# Substitutions in an antibody against a GreA/GreB family elongation factor

The target is a GreA/GreB family elongation factor from Pedobacter.

Target sequence: MEIIFKLNFITFIMTTQETKKQIILTTGMFDILKDQIRRKKINPKNEGQIVSELRTAKQVNRRDLPANIVDVYKKVVVREINSGEALTYLFVPANVARAKHGTISILSEVGLALLGHEVDSIIEWHTEEGEKAFRIEEVSDL

Starting antibody Fv, numbered sequentially along each chain: VH: QVQLKESGPGLVAPSQSLSITCTVSGFSLTSYSVNWVRQPPGKGLEWLGMIYSATFIAYNSALKSRLSISKDNSKSQVFLKMNSLHTDDTARYYCARKEFSGFAYWGQGTTLTVSS VL: DIQMTQSPASLSASVGETVTITCRASGNIIDKLAWYQQKQGKSPQLLVYYALSLLDGVPSRFSGSGSGTQYSLKINSLQPEDFGSYYCQHANFVLNTFGGGTKLEIK

All structures and binding effects here come from modeling and have not been tested experimentally.

## 1. Heavy Ser31 and Ser33

The first design changed heavy serine 31 to glycine and heavy serine 33 to threonine. Ser31 had hydrogen-bonded to the backbone of target Glu129 and Glu131, and Ser33 to Glu131. The predicted verdict was reduced binding. Gly31 kept only its backbone bond to Glu131, and Thr33 grazed that residue, so lost hydrogen bonds may explain the drop. The starting antibody remained the reference.

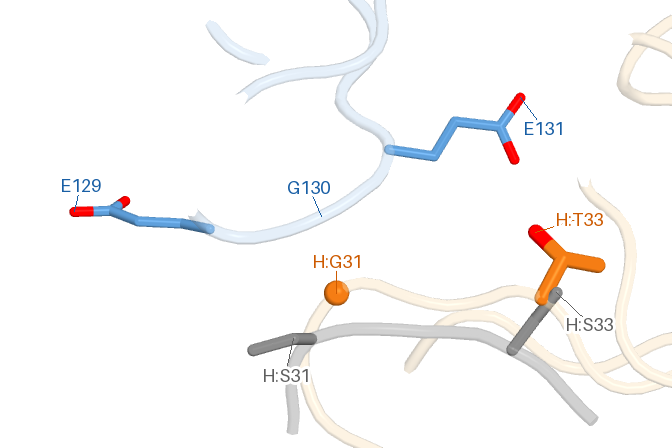
Heavy serine 31 to glycine and serine 33 to threonine beside target Glu129, Gly130 and Glu131, with old side chains gray, new ones orange and target residues blue. In every panel, a dashed line is a polar contact in that particular model; a bond that most other predictions lack is treated as absent in the text.

## 2. Light Ile29 and Tyr50

Light isoleucine 29 to valine was paired with light tyrosine 50 to arginine. Ile29 had brushed target Glu18, while Tyr50 lay against target Gly48, Gln49 and Ser52. What the pair produced in the model was much weaker binding. No reliable pose emerged. Glycine leaves a helix surface open to a flat ring, which a flexible, charged arginine may replace poorly.

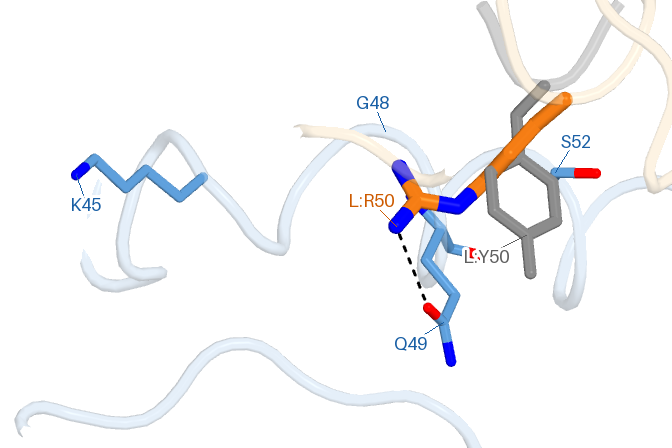
Light tyrosine 50 to arginine near target Lys45, Gly48, Gln49 and Ser52.

## 3. Heavy Phe56 and light Tyr50

Heavy phenylalanine 56 to alanine came with light tyrosine 50 to threonine. The rings had rested on target Ile81 and the Gly48 helix, respectively. The short version: likely far worse binding. The complex could not be modeled with confidence, perhaps because both replacements were too small to cover those surfaces.

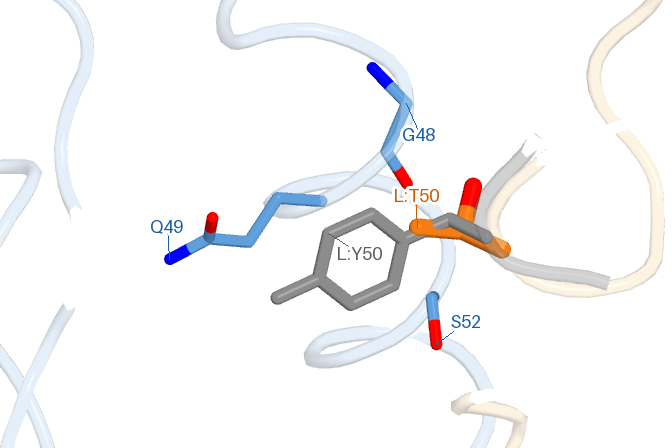
Light tyrosine 50 to threonine beside target Gly48, Gln49 and Ser52.

## 4. Heavy Ser53 and light Val94

This design changed heavy serine 53 to glycine and light valine 94 to threonine. Ser53 had hydrogen-bonded to target Asn82, and Val94 had skimmed target Met14. In this variant, predicted recognition of the target was better.

Gly53 gave up the Asn82 bond, but Thr94 hydrogen-bonded to target Thr15 and Glu18. Threonine resembles valine in shape and adds a hydroxyl, which plausibly suited these polar neighbors. The pose also shifted: heavy Ser33 and Tyr52 lost their bonds to target Glu131, while Tyr52 gained one to target Glu80 and heavy Thr30 one to target Lys132. Neither substitution could be credited alone, and both entered the new reference.

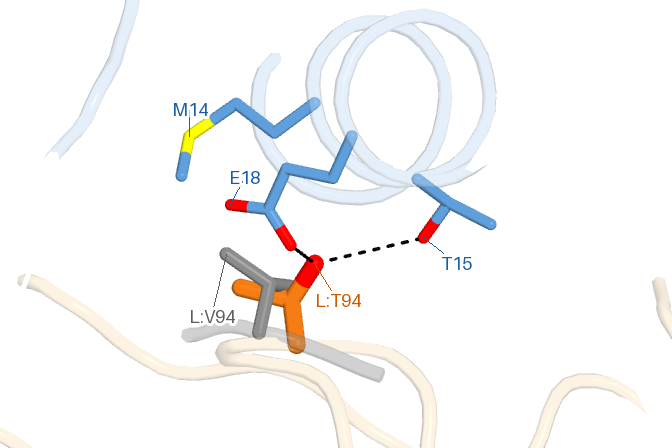
Light valine 94 to threonine near target Met14, Thr15 and Glu18, with the old binder overlaid on the new pose.

## 5. Heavy Gly53 and light Ser53

Heavy glycine 53 to serine accompanied light serine 53 to asparagine. The old residues had only grazed target Asn82 and Gly48, respectively. The computed verdict was sharply reduced binding. The restored serine packed against Asn82, and light Asn53 remained peripheral. Heavy Glu99 and Phe100 lost hydrogen bonds to target His126 and Glu131, but the local contacts did not reveal why.

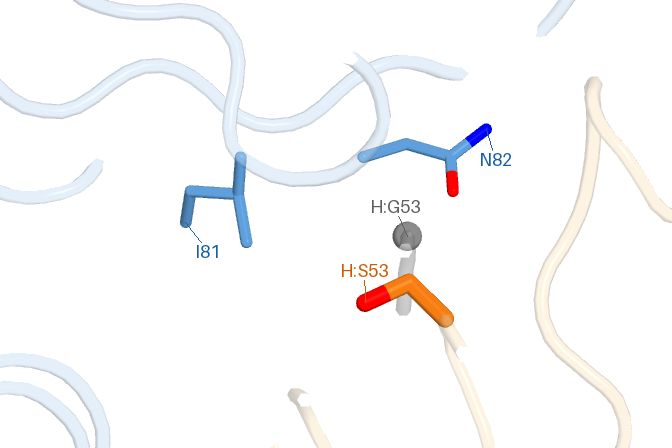
Heavy glycine 53 to serine beside target Ile81 and Asn82.

## 6. Heavy Ile57 and light Leu52

Heavy isoleucine 57 to valine was combined with light leucine 52 to aspartate. The Ile57 backbone had bonded to target Thr11, and Leu52 had leaned on target Arg55. These substitutions produced much weaker predicted binding, with no dependable pose. Valine could in principle keep a backbone bond, so suspicion fell on aspartate, which offers arginine an opposite charge but little nonpolar surface.

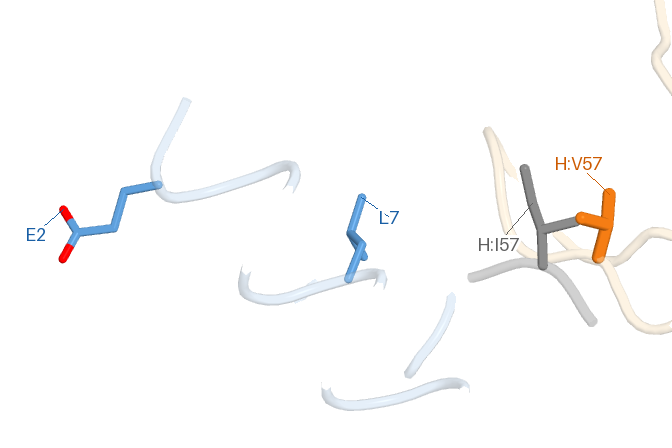
Heavy isoleucine 57 to valine with target Glu2 and Leu7.

## 7. Heavy Tyr52 and Glu99

This design changed heavy tyrosine 52 to aspartate and heavy glutamate 99 to histidine. Tyr52 had hydrogen-bonded to target Glu80 and the Ala133 backbone while packing against Ile81, Asn82, Lys132 and Ala133. Glu99 had bonded to target His126 and Glu131. In short, binding was likely far worse. The model found no convincing pose. Aspartate lacks tyrosine's reach and may have been repelled by Glu80.

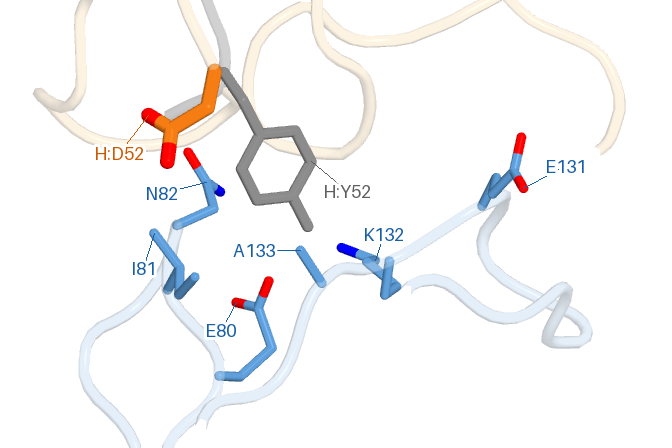
Heavy tyrosine 52 to aspartate, overlaid on the reference pose, among target Glu80, Ile81, Asn82 and Ala133.

## 8. Heavy Thr55 and light Tyr50

Heavy threonine 55 to tryptophan joined light tyrosine 50 to glutamine. Thr55 had brushed target Leu7, and Tyr50 had covered target Gly48, Gln49 and Ser52. Modeled recognition of the target was poorer in this variant. Trp55 spread across target Phe5, Lys6, Phe9, Ile10, Ile81 and Asn82, while Gln50 lost Ser52. The added packing may not have repaid the loss of the tyrosine ring.

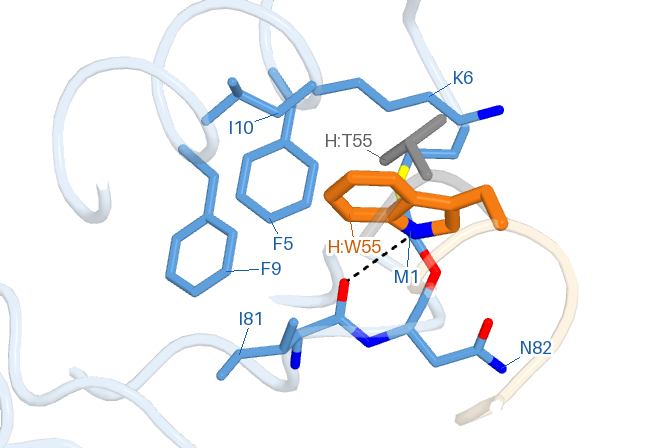
Heavy threonine 55 to tryptophan among target Phe5, Lys6, Phe9, Ile10, Ile81 and Asn82.

## 9. Heavy Phe56 and light Leu95

The substitutions were heavy phenylalanine 56 to tyrosine and light leucine 95 to tyrosine. Phe56 had touched target Ile10, Met14 and Ile81, and Leu95 target Thr15. The predicted verdict was essentially unchanged binding. Tyr56 kept only Ile81, and Tyr95 made no lasting contact, suggesting that the lost contacts mattered little. The reference stayed as it was.

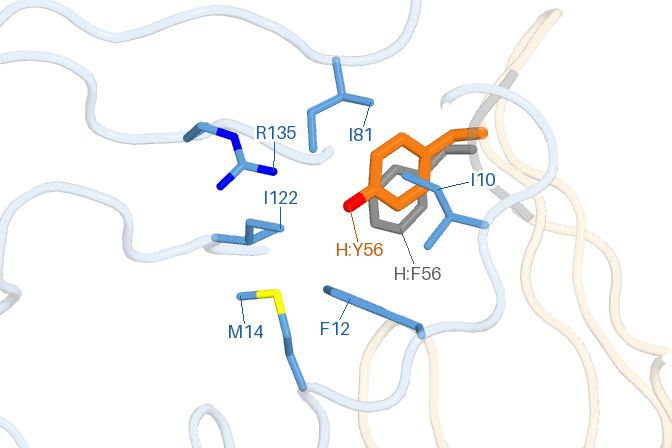
Heavy phenylalanine 56 to tyrosine near target Ile10, Met14 and Ile81.

## 10. Heavy Ala58 and Phe100

Heavy alanine 58 to glycine came with heavy phenylalanine 100 to leucine. Ala58 had skimmed target Thr11, while Phe100 packed against target Lys45 and bonded through its backbone to target Glu131. What this produced was weaker computed binding. Gly58 lost contact, Leu100 hardly reached either partner, and heavy Glu99 let go of target His126. The broad ring may have helped seat this CDR-H3 loop.

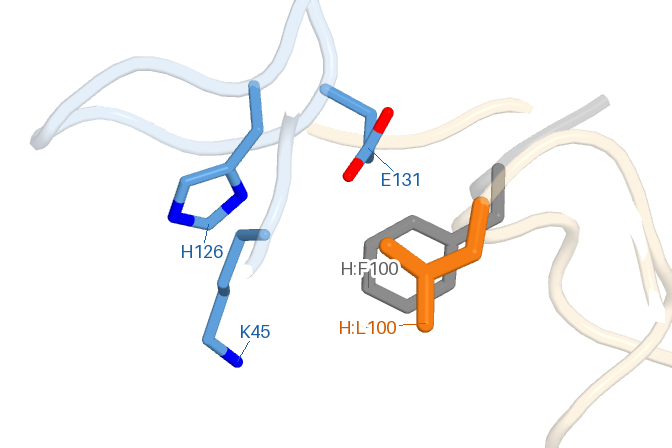
Heavy phenylalanine 100 to leucine beside target Lys45, His126 and Glu131.

## 11. Heavy Phe56 and light Asp31

Heavy phenylalanine 56 to tyrosine returned, now with light aspartate 31 to asparagine. Phe56 had touched target Ile10, Met14 and Ile81. Asp31 had formed a salt bridge with target Arg55, bonded to Ser52 and packed against Thr56. The short version: likely worse binding. Tyr56 kept Met14 and Ile81, but neutral Asn31 merely rested on Ser52. Since Tyr56 seemed tolerated in design 9, the lost salt bridge was the likelier cause.

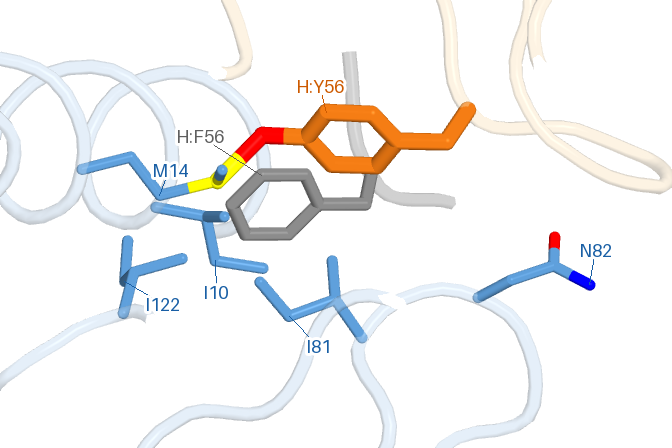
Heavy phenylalanine 56 to tyrosine with target Ile10, Met14, Ile81 and Ile122.

## 12. Heavy Lys98 and light Ile30

This design changed heavy lysine 98 to arginine and light isoleucine 30 to leucine. Lys98 had formed a salt bridge with target Glu124, and Ile30 had touched target Thr56. Predicted recognition of the target was better in this variant.

Arg98 kept the salt bridge and also packed against Glu124, as its broad, flat tip allows. Leu30, which branches farther from the backbone, reached target Lys21 and Gln22 as well as Thr56. Either may have helped by adding packing while preserving the old interaction. This design became the reference.

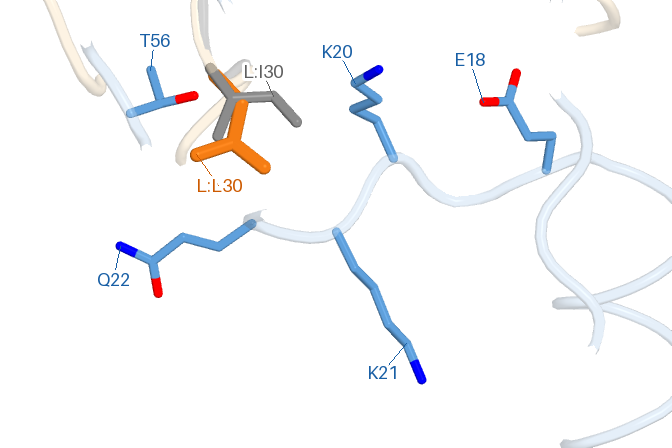
Light isoleucine 30 to leucine near target Lys21, Gln22 and Thr56.

## 13. Heavy Tyr52 and light Tyr50

Heavy tyrosine 52 to phenylalanine was paired with light tyrosine 50 to asparagine. Tyr52 had linked target Glu80 and Ala133, and Tyr50 had covered the Gly48 helix. The modeled verdict was greatly reduced binding. The pose shifted, leaving Phe52, which lacks a hydroxyl, against target Asn82 and Glu131 without either hydrogen bond. Asn50 touched only Gly48. Both losses probably contributed.

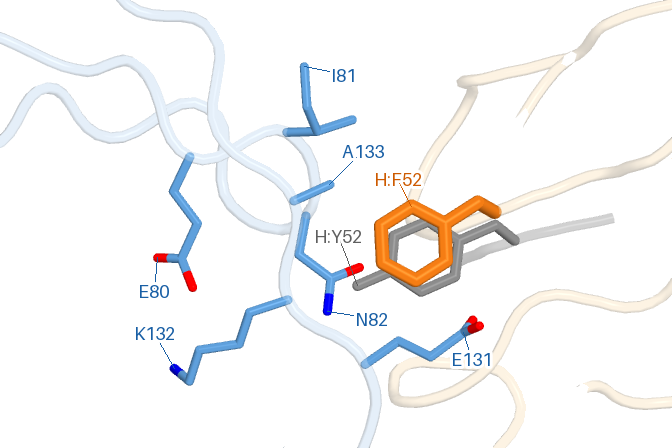
Heavy tyrosine 52 to phenylalanine among target Glu80, Asn82, Glu131 and Ala133.

## 14. Heavy Tyr52 and light Phe93

Heavy tyrosine 52 to lysine accompanied light phenylalanine 93 to asparagine. Tyr52 had bonded to target Glu80 and Ala133, and Phe93 had lain across target Ile122, Glu124 and Ala133. The pair produced much weaker predicted binding and no trustworthy pose. A positive charge near Glu80 apparently could not compensate for removing both rings from these strands.

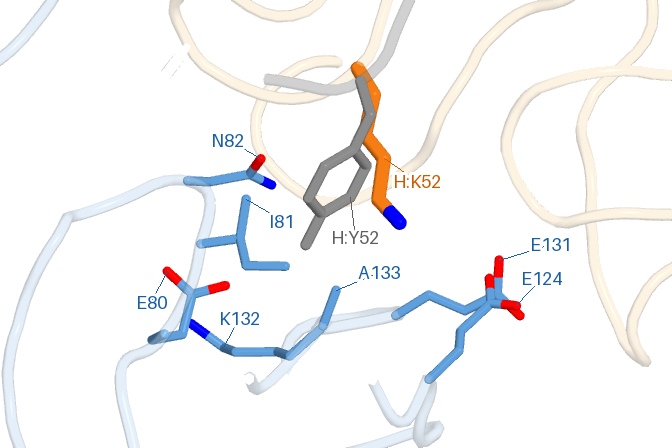
Heavy tyrosine 52 to lysine near target Glu80, Ile81, Asn82 and Ala133.

## 15. Heavy Tyr32 and Tyr52

This design changed heavy tyrosine 32 to tryptophan and heavy tyrosine 52 to tryptophan. Tyr32 had rested on target Gly130 and Glu131, and Tyr52 had both packed and bonded around target Glu80 and Ala133. In brief, binding was likely worse. In a shifted pose, Trp32 added target Glu129, while Trp52 kept the packing but lost the hydrogen bonds. Aromatic bulk alone seemed insufficient.

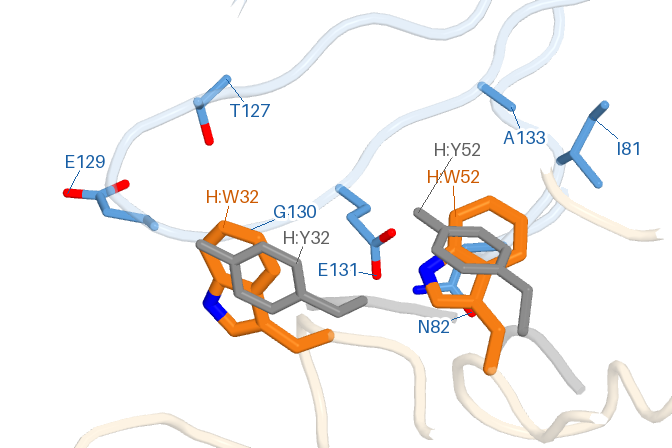
Heavy tyrosine 32 to tryptophan and tyrosine 52 to tryptophan with target Ile81, Asn82, Glu129, Gly130, Glu131 and Ala133.

## 16. Heavy Tyr52 and light Asp31

Heavy tyrosine 52 to leucine came with light aspartate 31 to tyrosine. The old residues had bonded to target Glu80 and Ala133 and paired with target Arg55, respectively. Computed recognition of the target was far poorer. The pose moved, Leu52 touched only target Asn82, and Tyr31 packed against target Ser52, Arg55 and Thr56 without a salt bridge. Packing seemed a poor substitute for the polar links.

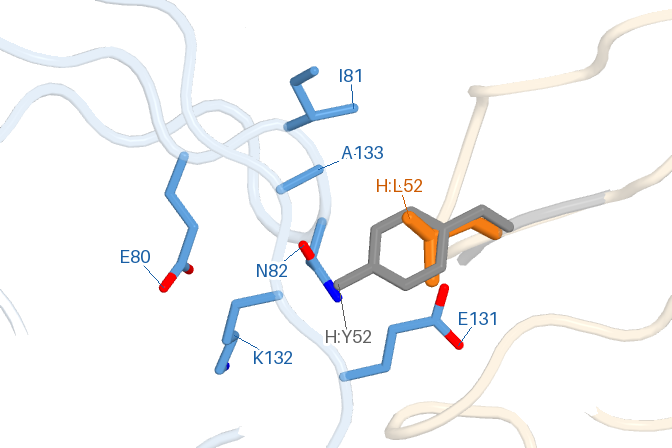
Heavy tyrosine 52 to leucine beside target Glu80, Ile81, Asn82 and Ala133.

## 17. Light Tyr49 and Leu52

Light tyrosine 49 to lysine was combined with light leucine 52 to glutamine. Tyr49, a framework residue, had grazed target Gly48, and Leu52 had leaned on target Arg55. The predicted verdict was strongly reduced binding. Lys49 made no stable contact, Gln52 still touched Arg55, and heavy Glu99 lost target His126. The small local changes did not explain so large a drop.

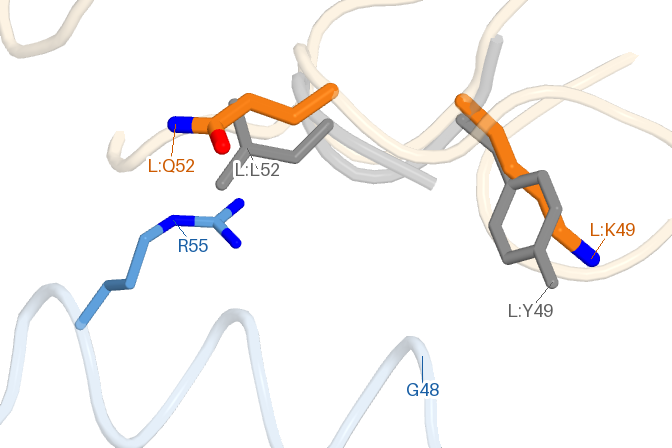
Light tyrosine 49 to lysine and leucine 52 to glutamine near target Gly48 and Arg55.

## What the predictions favor

Design 12 was the best overall, with a confidently modeled interface and far better predicted binding than the start. It carried heavy Gly53 and Arg98 with light Leu30 and Thr94.

Final sequence: VH: QVQLKESGPGLVAPSQSLSITCTVSGFSLTSYSVNWVRQPPGKGLEWLGMIYGATFIAYNSALKSRLSISKDNSKSQVFLKMNSLHTDDTARYYCARREFSGFAYWGQGTTLTVSS VL: DIQMTQSPASLSASVGETVTITCRASGNILDKLAWYQQKQGKSPQLLVYYALSLLDGVPSRFSGSGSGTQYSLKINSLQPEDFGSYYCQHANFTLNTFGGGTKLEIK

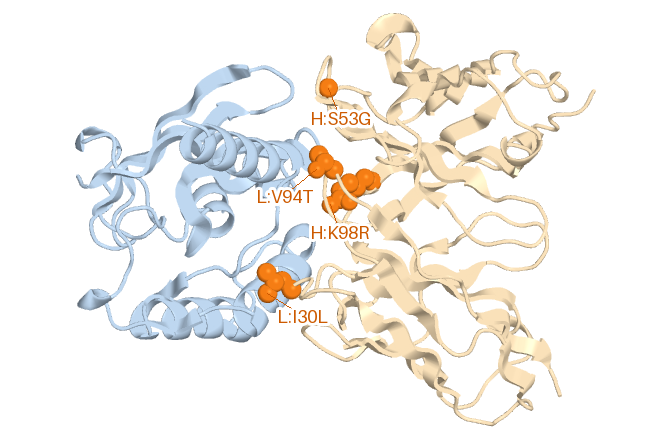
The final complex, with the target pale blue, the antibody pale orange and side chains that differ from the start as orange spheres.

Because substitutions came in pairs, preferences at single positions remain inferences. On the target's strands and adjoining loops, the predictions favored heavy Tyr52, with a ring for packing and a hydroxyl for hydrogen bonding near Glu80 and Ala133. They also favored heavy Arg98 against target Glu124, heavy Glu99 against target His126, and aromatic rings at heavy 56, heavy 100 and light 93.

Along the target's helix, they favored light Tyr50 over Gly48, a negative charge at light 31 for Arg55, and nonpolar leucine at light 52. Near target residues 17 to 22, the best design used a small polar side chain at light 94 and leucine at light 30.

The predictions argued against replacing heavy Tyr52 or light Tyr50, removing the charge at light 31, or adding bulk at the expense of established hydrogen bonds and salt bridges.